# Side-chain substitutions in a minibinder against an Actinomyces ImmA/IrrE metallo-endopeptidase

The surface covered by the binder runs from the target's N-terminal loop, across several helices, to a set of strands and their adjoining loops. The target is an ImmA/IrrE family metallo-endopeptidase from Actinomyces, and the binder is a 73-residue miniprotein.

Target sequence: MPRPTLDALLSHCEAQGVAVTWAPLPAGWEGAWHRRRRTIYLDPCLADWQAVPVLLHEMTHAHLDHDGHQGPAVERRIDEAVARTLLDHHQVARAEAAVGHHLGALAAELDVPVWVIEAWHRTLRAGRHMEGLRQVPPPA

Starting binder sequence: MALSSEETERLLDRTIGSEAVYNDIYADEDEDEESDEPLIERAKRTAGKTPFSAEEIDKVSFFSPEAAARRAR

Folding the sequences together gives this model.
Amino acid sequence: MPRPTLDALLSHCEAQGVAVTWAPLPAGWEGAWHRRRRTIYLDPCLADWQAVPVLLHEMTHAHLDHDGHQGPAVERRIDEAVARTLLDHHQVARAEAAVGHHLGALAAELDVPVWVIEAWHRTLRAGRHMEGLRQVPPPA
Amino acid sequence: MALSSEETERLLDRTIGSEAVYNDIYADEDEDEESDEPLIERAKRTAGKTPFSAEEIDKVSFFSPEAAARRAR
């Protein structure tokens, strides 16, 4: 399944009135959402494949209009939503068949950071949200 | 193979922008058992070359691989 490109995500943010800029960030930070400034900040050292998951994470904060850092449960759910955006069951099953279950190998095969794979596995263990992506149409 | 802009919009609407994801994010309230406060305090000490003052560090929602790894434990 094809993925959103960095350029398509940037266009989406522009349409939503959300600025995206590259700037040095505190040590270890790869992204940040500043609500008052309506701005997502990205670490300029990220390659595009690293930047896309981080941008999706920050776009989720922006969509939910979060103000300030959220607690661990909210952060875990956002990571899971990012994983569901970038991966599907068929893609992951093929990767596991090709390279096994070691996270580093899967991350390289799937071209996502390890944290995305960890979030994907968390949704499976919890049984949480492949079902949460299914929509039941409203009764007519 | 890359999605078109229209395909990207549809994907976002059914994933990070969906009501199901919103409901999932707020379905359970965790106690603040595994705080990111040490990471936030470290960020305040290294803010000087960033677009954020130390006070603004509390006003951003950040992502780091270290925070994500703590959540995975």

All structures and binding outcomes here are predicted, and none has been measured. Each step alters the template, meaning the best design so far, and is compared with it. Substitutions are always in the binder.

## Phenylalanine 63 to arginine

The binder with phenylalanine 63 changed to arginine is a weaker predicted hit than the template. On the binder's strand, Phe63 rests against the target's Val54, His57 and Trp115. Arginine forms salt bridges to the target's Glu30 and Asp79 but loses Val54 and a backbone hydrogen bond to Glu58. The ion pairs apparently cannot replace an aromatic ring in this pocket.

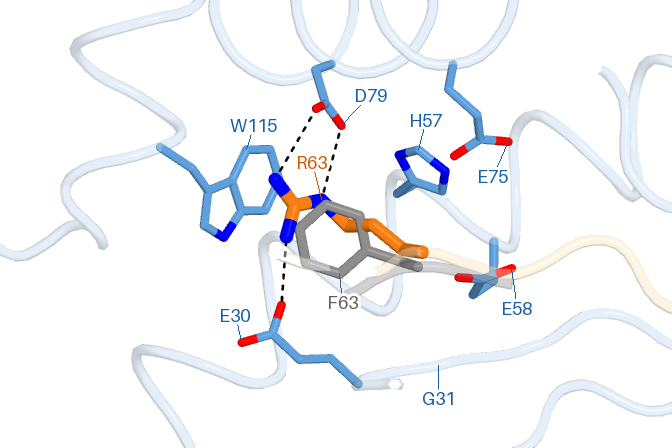
Phenylalanine 63 to arginine near the target's Glu30, His57, Asp79 and Trp115, with the old side chain gray, the new one orange and target residues blue. The close-ups each come from a single predicted structure, whose polar contacts are dashed; the text goes by what most predictions agree on, which may be fewer bonds.

## Aspartate 24 to tyrosine

With aspartate 24 changed to tyrosine, binding is expected to increase. Asp24, in the binder's second helix, pairs with the target's Arg77 but lies near the like-charged Glu80. Tyrosine gives up the salt bridge and a hydrogen bond to His129, lies against Arg77, Glu80 and Met130, and hydrogen-bonds to Glu80. Less repulsion and more buried surface probably both help. This variant becomes the template.

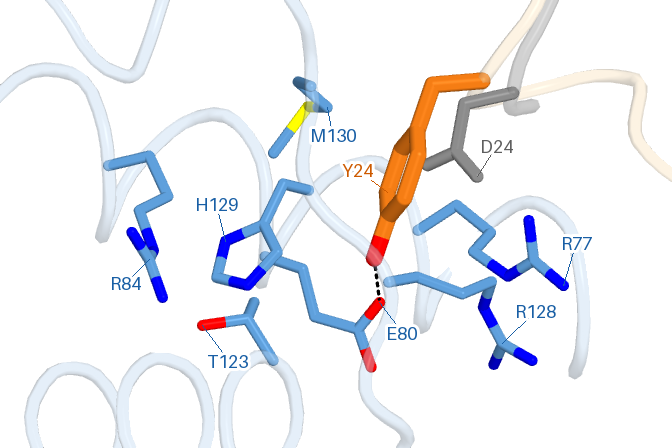
Aspartate 24 to tyrosine beside the target's Arg77, Glu80, His129 and Met130.

## Alanine 2 to leucine

The alanine 2 to leucine variant ties with the template on predicted affinity. In the binder's N-terminal loop, alanine only grazes the target, whereas leucine reaches the target's Thr5. This peripheral contact seems to add little, and alanine stays.

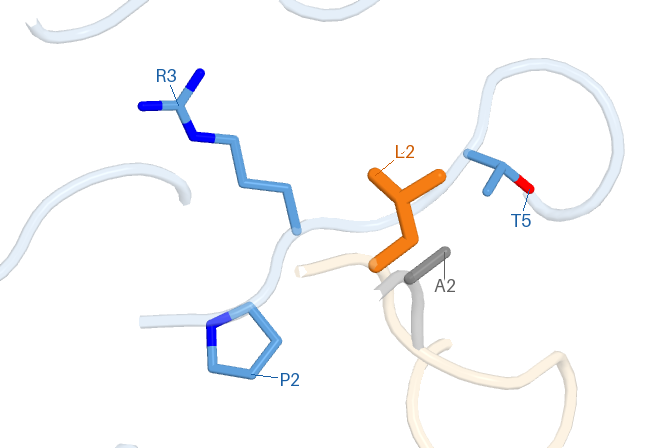
Alanine 2 to leucine near the target's Pro2, Arg3 and Thr5.

## Arginine 71 to isoleucine

Changing arginine 71 to isoleucine lowers the computed affinity. From the binder's fifth helix, Arg71 contacts the target's Glu75 and Arg76 and forms a salt bridge with Asp79. Isoleucine retains only Arg76, suggesting that this acidic patch suits a long, positive side chain.

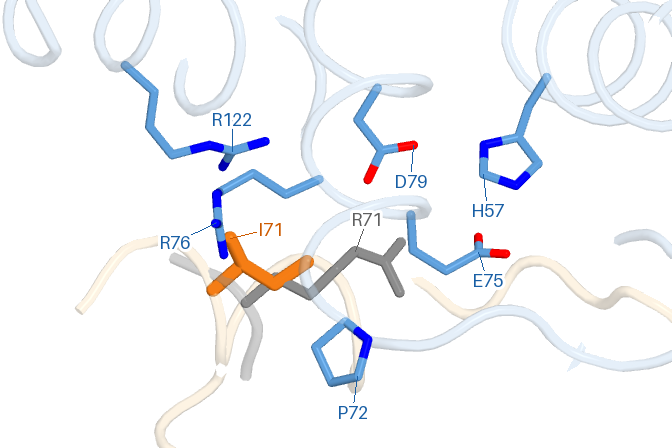
Arginine 71 to isoleucine near the target's Glu75, Arg76 and Asp79.

## Leucine 12 to glutamate

With leucine 12 changed to glutamate, modelled binding comes out weaker. Leu12, in the binder's first helix, sits against the target's Leu9, His12 and Met59. Glutamate keeps only His12, and the binder's Leu3 also loses contacts. A carboxylate is probably ill suited to this largely nonpolar patch.

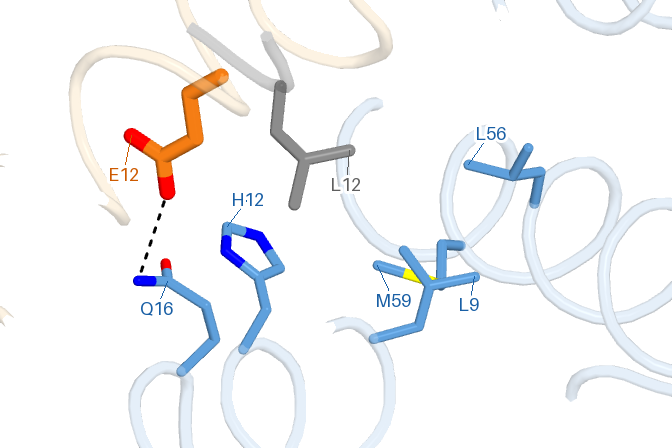
Leucine 12 to glutamate beside the target's Leu9, His12 and Met59.

## Leucine 3 to alanine and leucine 11 to methionine

The model indicates that leucine 3 to alanine, together with leucine 11 to methionine, weakens the interface. Leu3 covers the target's Pro2, Arg3 and Pro4, whereas alanine keeps only Pro2 and the backbone hydrogen bond to Arg3. Met11, like the leucine it replaces, touches the target's Pro4 and Thr85. Lost packing at position 3 is a plausible cause, though neither substitution is tested alone.

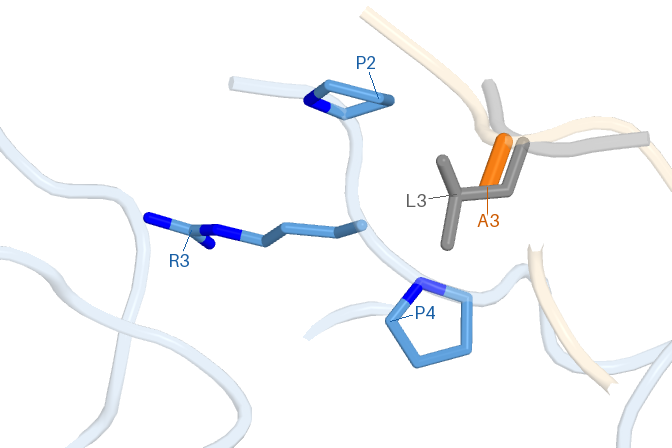
Leucine 3 to alanine against the target's Pro2, Arg3 and Pro4.

## Leucine 3 to lysine and alanine 43 to valine

The binder carrying leucine 3 to lysine and alanine 43 to valine is a weaker predicted hit. Lys3 has no stable contact with the target, losing even the backbone hydrogen bond. Val43, in the third helix, meets the target's Pro26 and Trp29 as alanine does. The result again suggests a preference for leucine at position 3, but valine may share the cost.

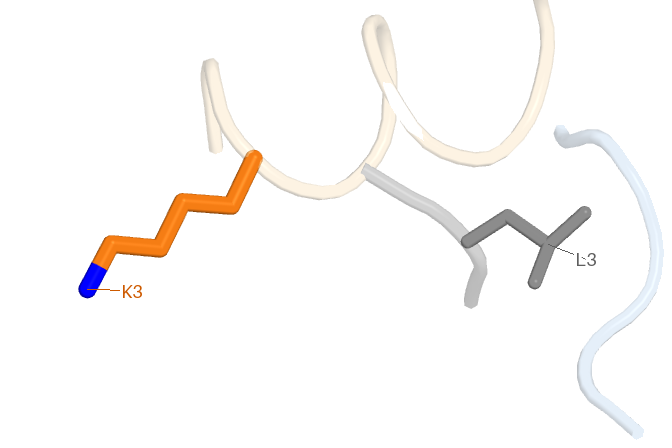
Leucine 3 to lysine, with the old binder overlaid on the new pose and no target residue near enough to draw.

## Alanine 43 to isoleucine and lysine 59 to tyrosine

Once alanine 43 becomes isoleucine and lysine 59 becomes tyrosine, binding is expected to decrease sharply. Ile43 still meets the target's Pro26 and Trp29, and Tyr59, like lysine, only brushes the region around the target's Trp33 and Gly68. These contacts do not explain so large a loss. Crowding at position 43 is possible but unproven.

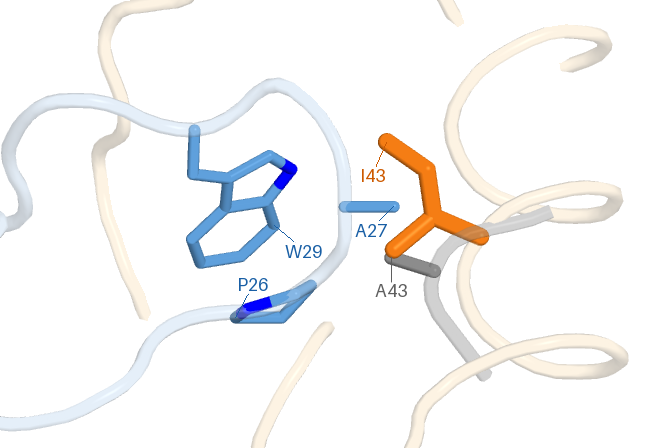
Alanine 43 to isoleucine beside the target's Pro26, Ala27 and Trp29.

## Methionine 1 to glutamine

The methionine 1 to glutamine variant wins on predicted affinity and becomes the template. Methionine scarcely reaches the target's Pro2 and Arg3, while glutamine settles against Pro2. So small a change at the chain's end does not clearly account for the gain.

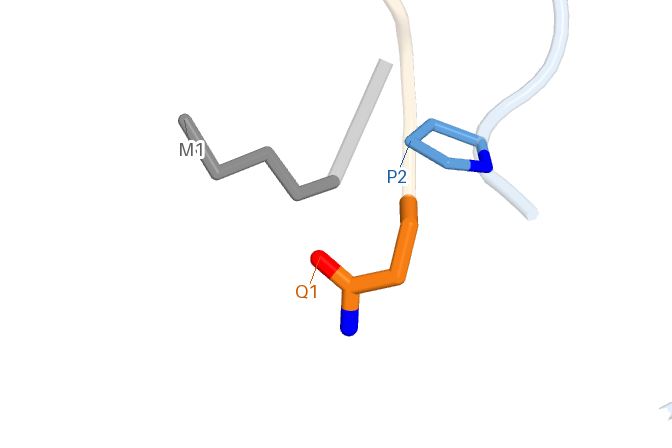
Methionine 1 to glutamine next to the target's Pro2.

## Tyrosine 24 to phenylalanine

With tyrosine 24 changed to phenylalanine, computed affinity holds steady. Phenylalanine loses the hydrogen bond to the target's Glu80 but still lies against Arg77, Glu80 and Met130, adding Ala81, Arg128 and His129. The ring therefore seems to matter more than the hydroxyl. The template keeps tyrosine.

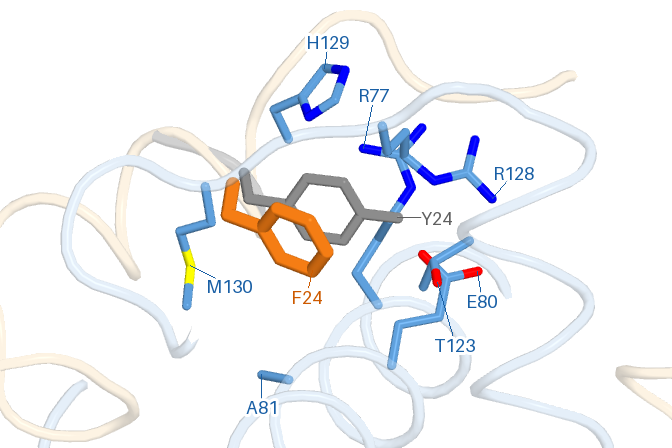
Tyrosine 24 to phenylalanine among the target's Arg77, Glu80, Ala81, Arg128, His129 and Met130.

## Threonine 50 to methionine and alanine 68 to lysine

With threonine 50 changed to methionine and alanine 68 to lysine, predicted binding comes out weaker. Thr50, in a binder loop, lies along the target's Pro24, Leu25 and Pro26, whereas methionine only skims Pro24. Lys68 exchanges alanine's contact with the target's Trp115 for salt bridges to Glu75 and Asp79. The new ion pairs appear not to offset the lost packing, although the two effects cannot be separated.

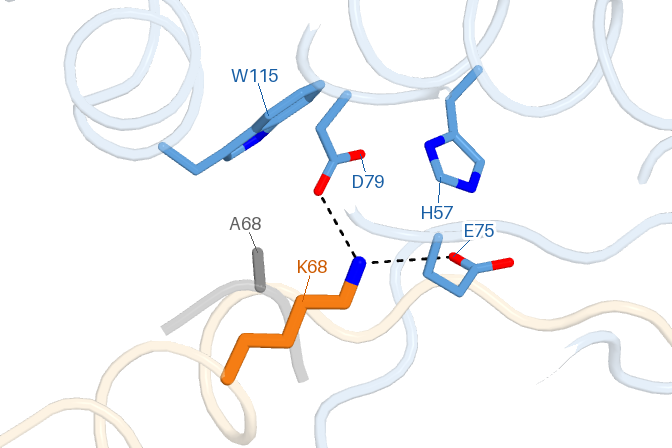
Alanine 68 to lysine near the target's Glu75, Asp79 and Trp115.

## Alanine 20 to aspartate and serine 61 to leucine

The model indicates that alanine 20 to aspartate, with serine 61 to leucine, greatly weakens the interface. Ala20 has no lasting target contact. Ser61, on the binder's strand, nestles against the target's Trp33 and His61 and hydrogen-bonds to the backbones of Trp33 and Gly68. The variant cannot be placed reliably, so its contacts are unknown. Leucine may be too bulky here, but the aspartate could also contribute.

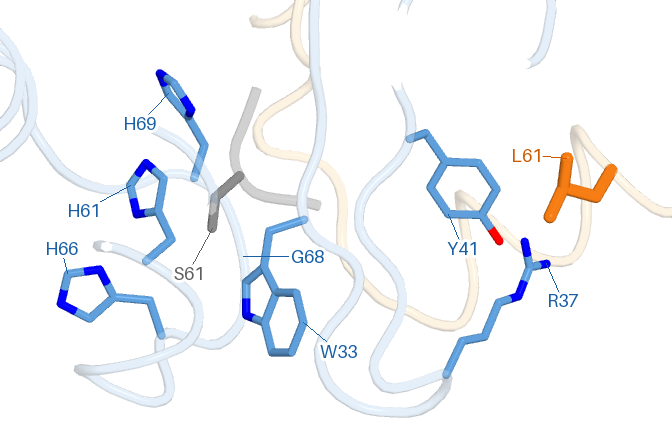
Serine 61 to leucine, with the variant overlaid on the earlier pose, near the target's Trp33, His61 and Gly68.

## Glutamate 9 to arginine and tyrosine 22 to glutamate

The binder with glutamate 9 changed to arginine and tyrosine 22 to glutamate is a comparable predicted hit. Arg9 loses glutamate's hydrogen bond to the target's His12, while Glu22 preserves tyrosine's contact with the target's Leu64. Both helical positions appear tolerant, unless their effects cancel. Neither substitution is kept.

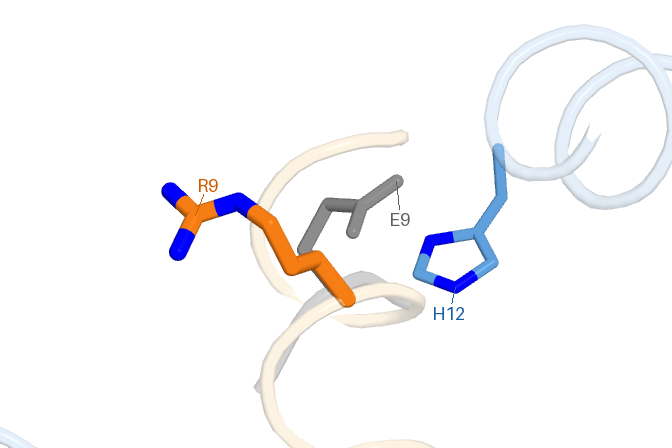
Glutamate 9 to arginine beside the target's His12.

## Threonine 50 to tryptophan

Once threonine 50 becomes tryptophan, binding is expected to stay level. Tryptophan keeps the target's Leu25 and Pro26 but loses Pro24. This loop position seems to accommodate bulk without profiting from it, and threonine remains.

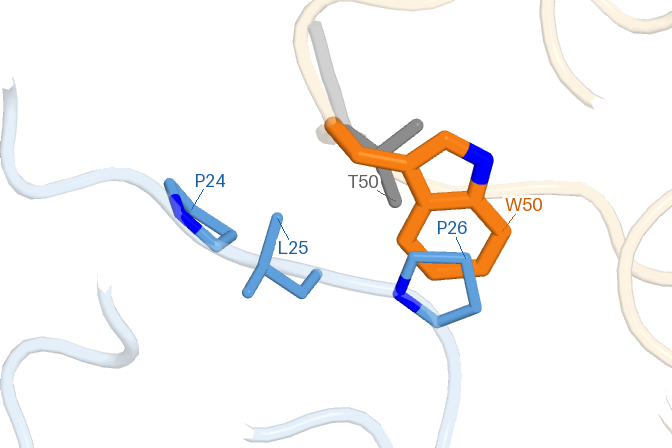
Threonine 50 to tryptophan along the target's Pro24, Leu25 and Pro26.

## Serine 61 to tryptophan

The serine 61 to tryptophan variant loses heavily on predicted affinity. Tryptophan retains serine's contacts and also reaches the target's His66 through Gln70, Val74 and Glu75, while the binder's neighboring Phe62 loses its backbone hydrogen bond to the target's His69. The added contacts probably reflect crowding. This single substitution, consistent with the leucine variant, suggests that the site needs a small residue.

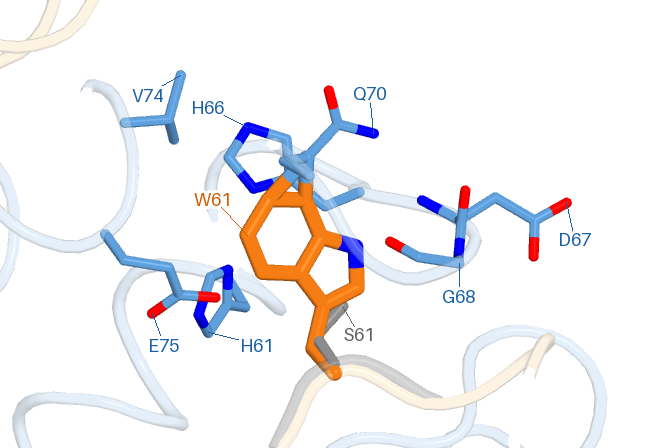
Serine 61 to tryptophan among the target's His61, His66, Gly68, Gln70, Val74 and Glu75.

## Aspartate 28 to tyrosine and valine 60 to methionine

With aspartate 28 changed to tyrosine and valine 60 to methionine, computed affinity rises, and the variant becomes the template. Loop position 28 has no persistent target contact before or after. Met60, just ahead of the binder's strand, retains valine's contacts with the target's Ala32, Trp33 and His34 and exchanges Trp29 for Tyr41. The longer, flexible side chain may fit this aromatic surface better, but the gain can be assigned only to the pair.

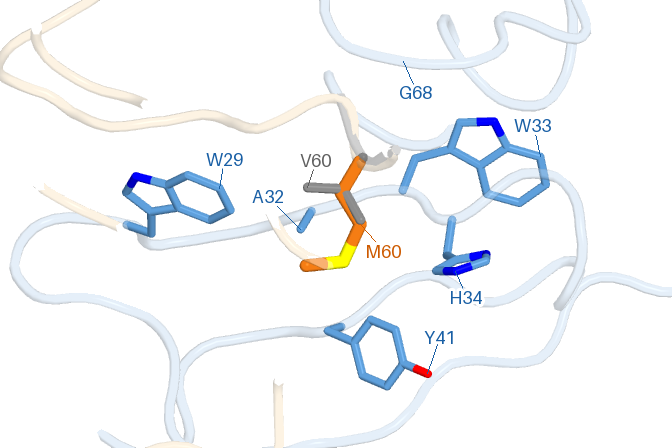
Valine 60 to methionine against the target's Trp29, Ala32, Trp33, His34 and Tyr41.

## The resulting design

The best design carries Gln1, Tyr24, Tyr28 and Met60. It is predicted to bind far better than the starting design, with a confidently modelled interface.

Final binder sequence: QALSSEETERLLDRTIGSEAVYNYIYAYEDEDEESDEPLIERAKRTAGKTPFSAEEIDKMSFFSPEAAARRAR

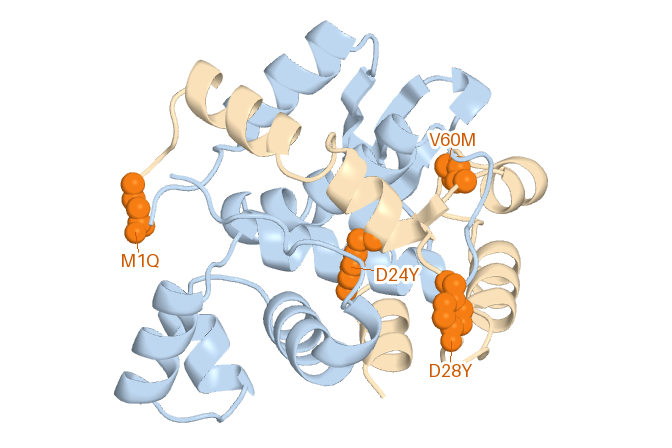
The final complex, with the target pale blue, the binder pale orange and side chains that differ from the start as orange spheres.

## What the target asks of a binder

The predictions favor a binder strand that hydrogen-bonds to the backbone of the target's Glu30, Gly31 and Trp33, with a small serine at position 61 and phenylalanine at 63 against the target's Val54, His57 and Trp115. They also favor an aromatic ring at 24 over the target's Arg77, Glu80 and Met130, leucine at 12 on the patch around the target's Met59, and arginine at 71 facing its Asp79. Leu3, Ala43 and Met60 of the binder have support only from paired substitutions, and the benefit of Gln1 remains unexplained.

Binder positions 2, 9, 22 and 50 accept some variation without predicted gain. The changes to avoid, on this evidence, are bulk at 61, charge in place of nonpolar packing at 12 or 63, an acid at 24 beside the target's Glu80, and a short nonpolar residue at 71.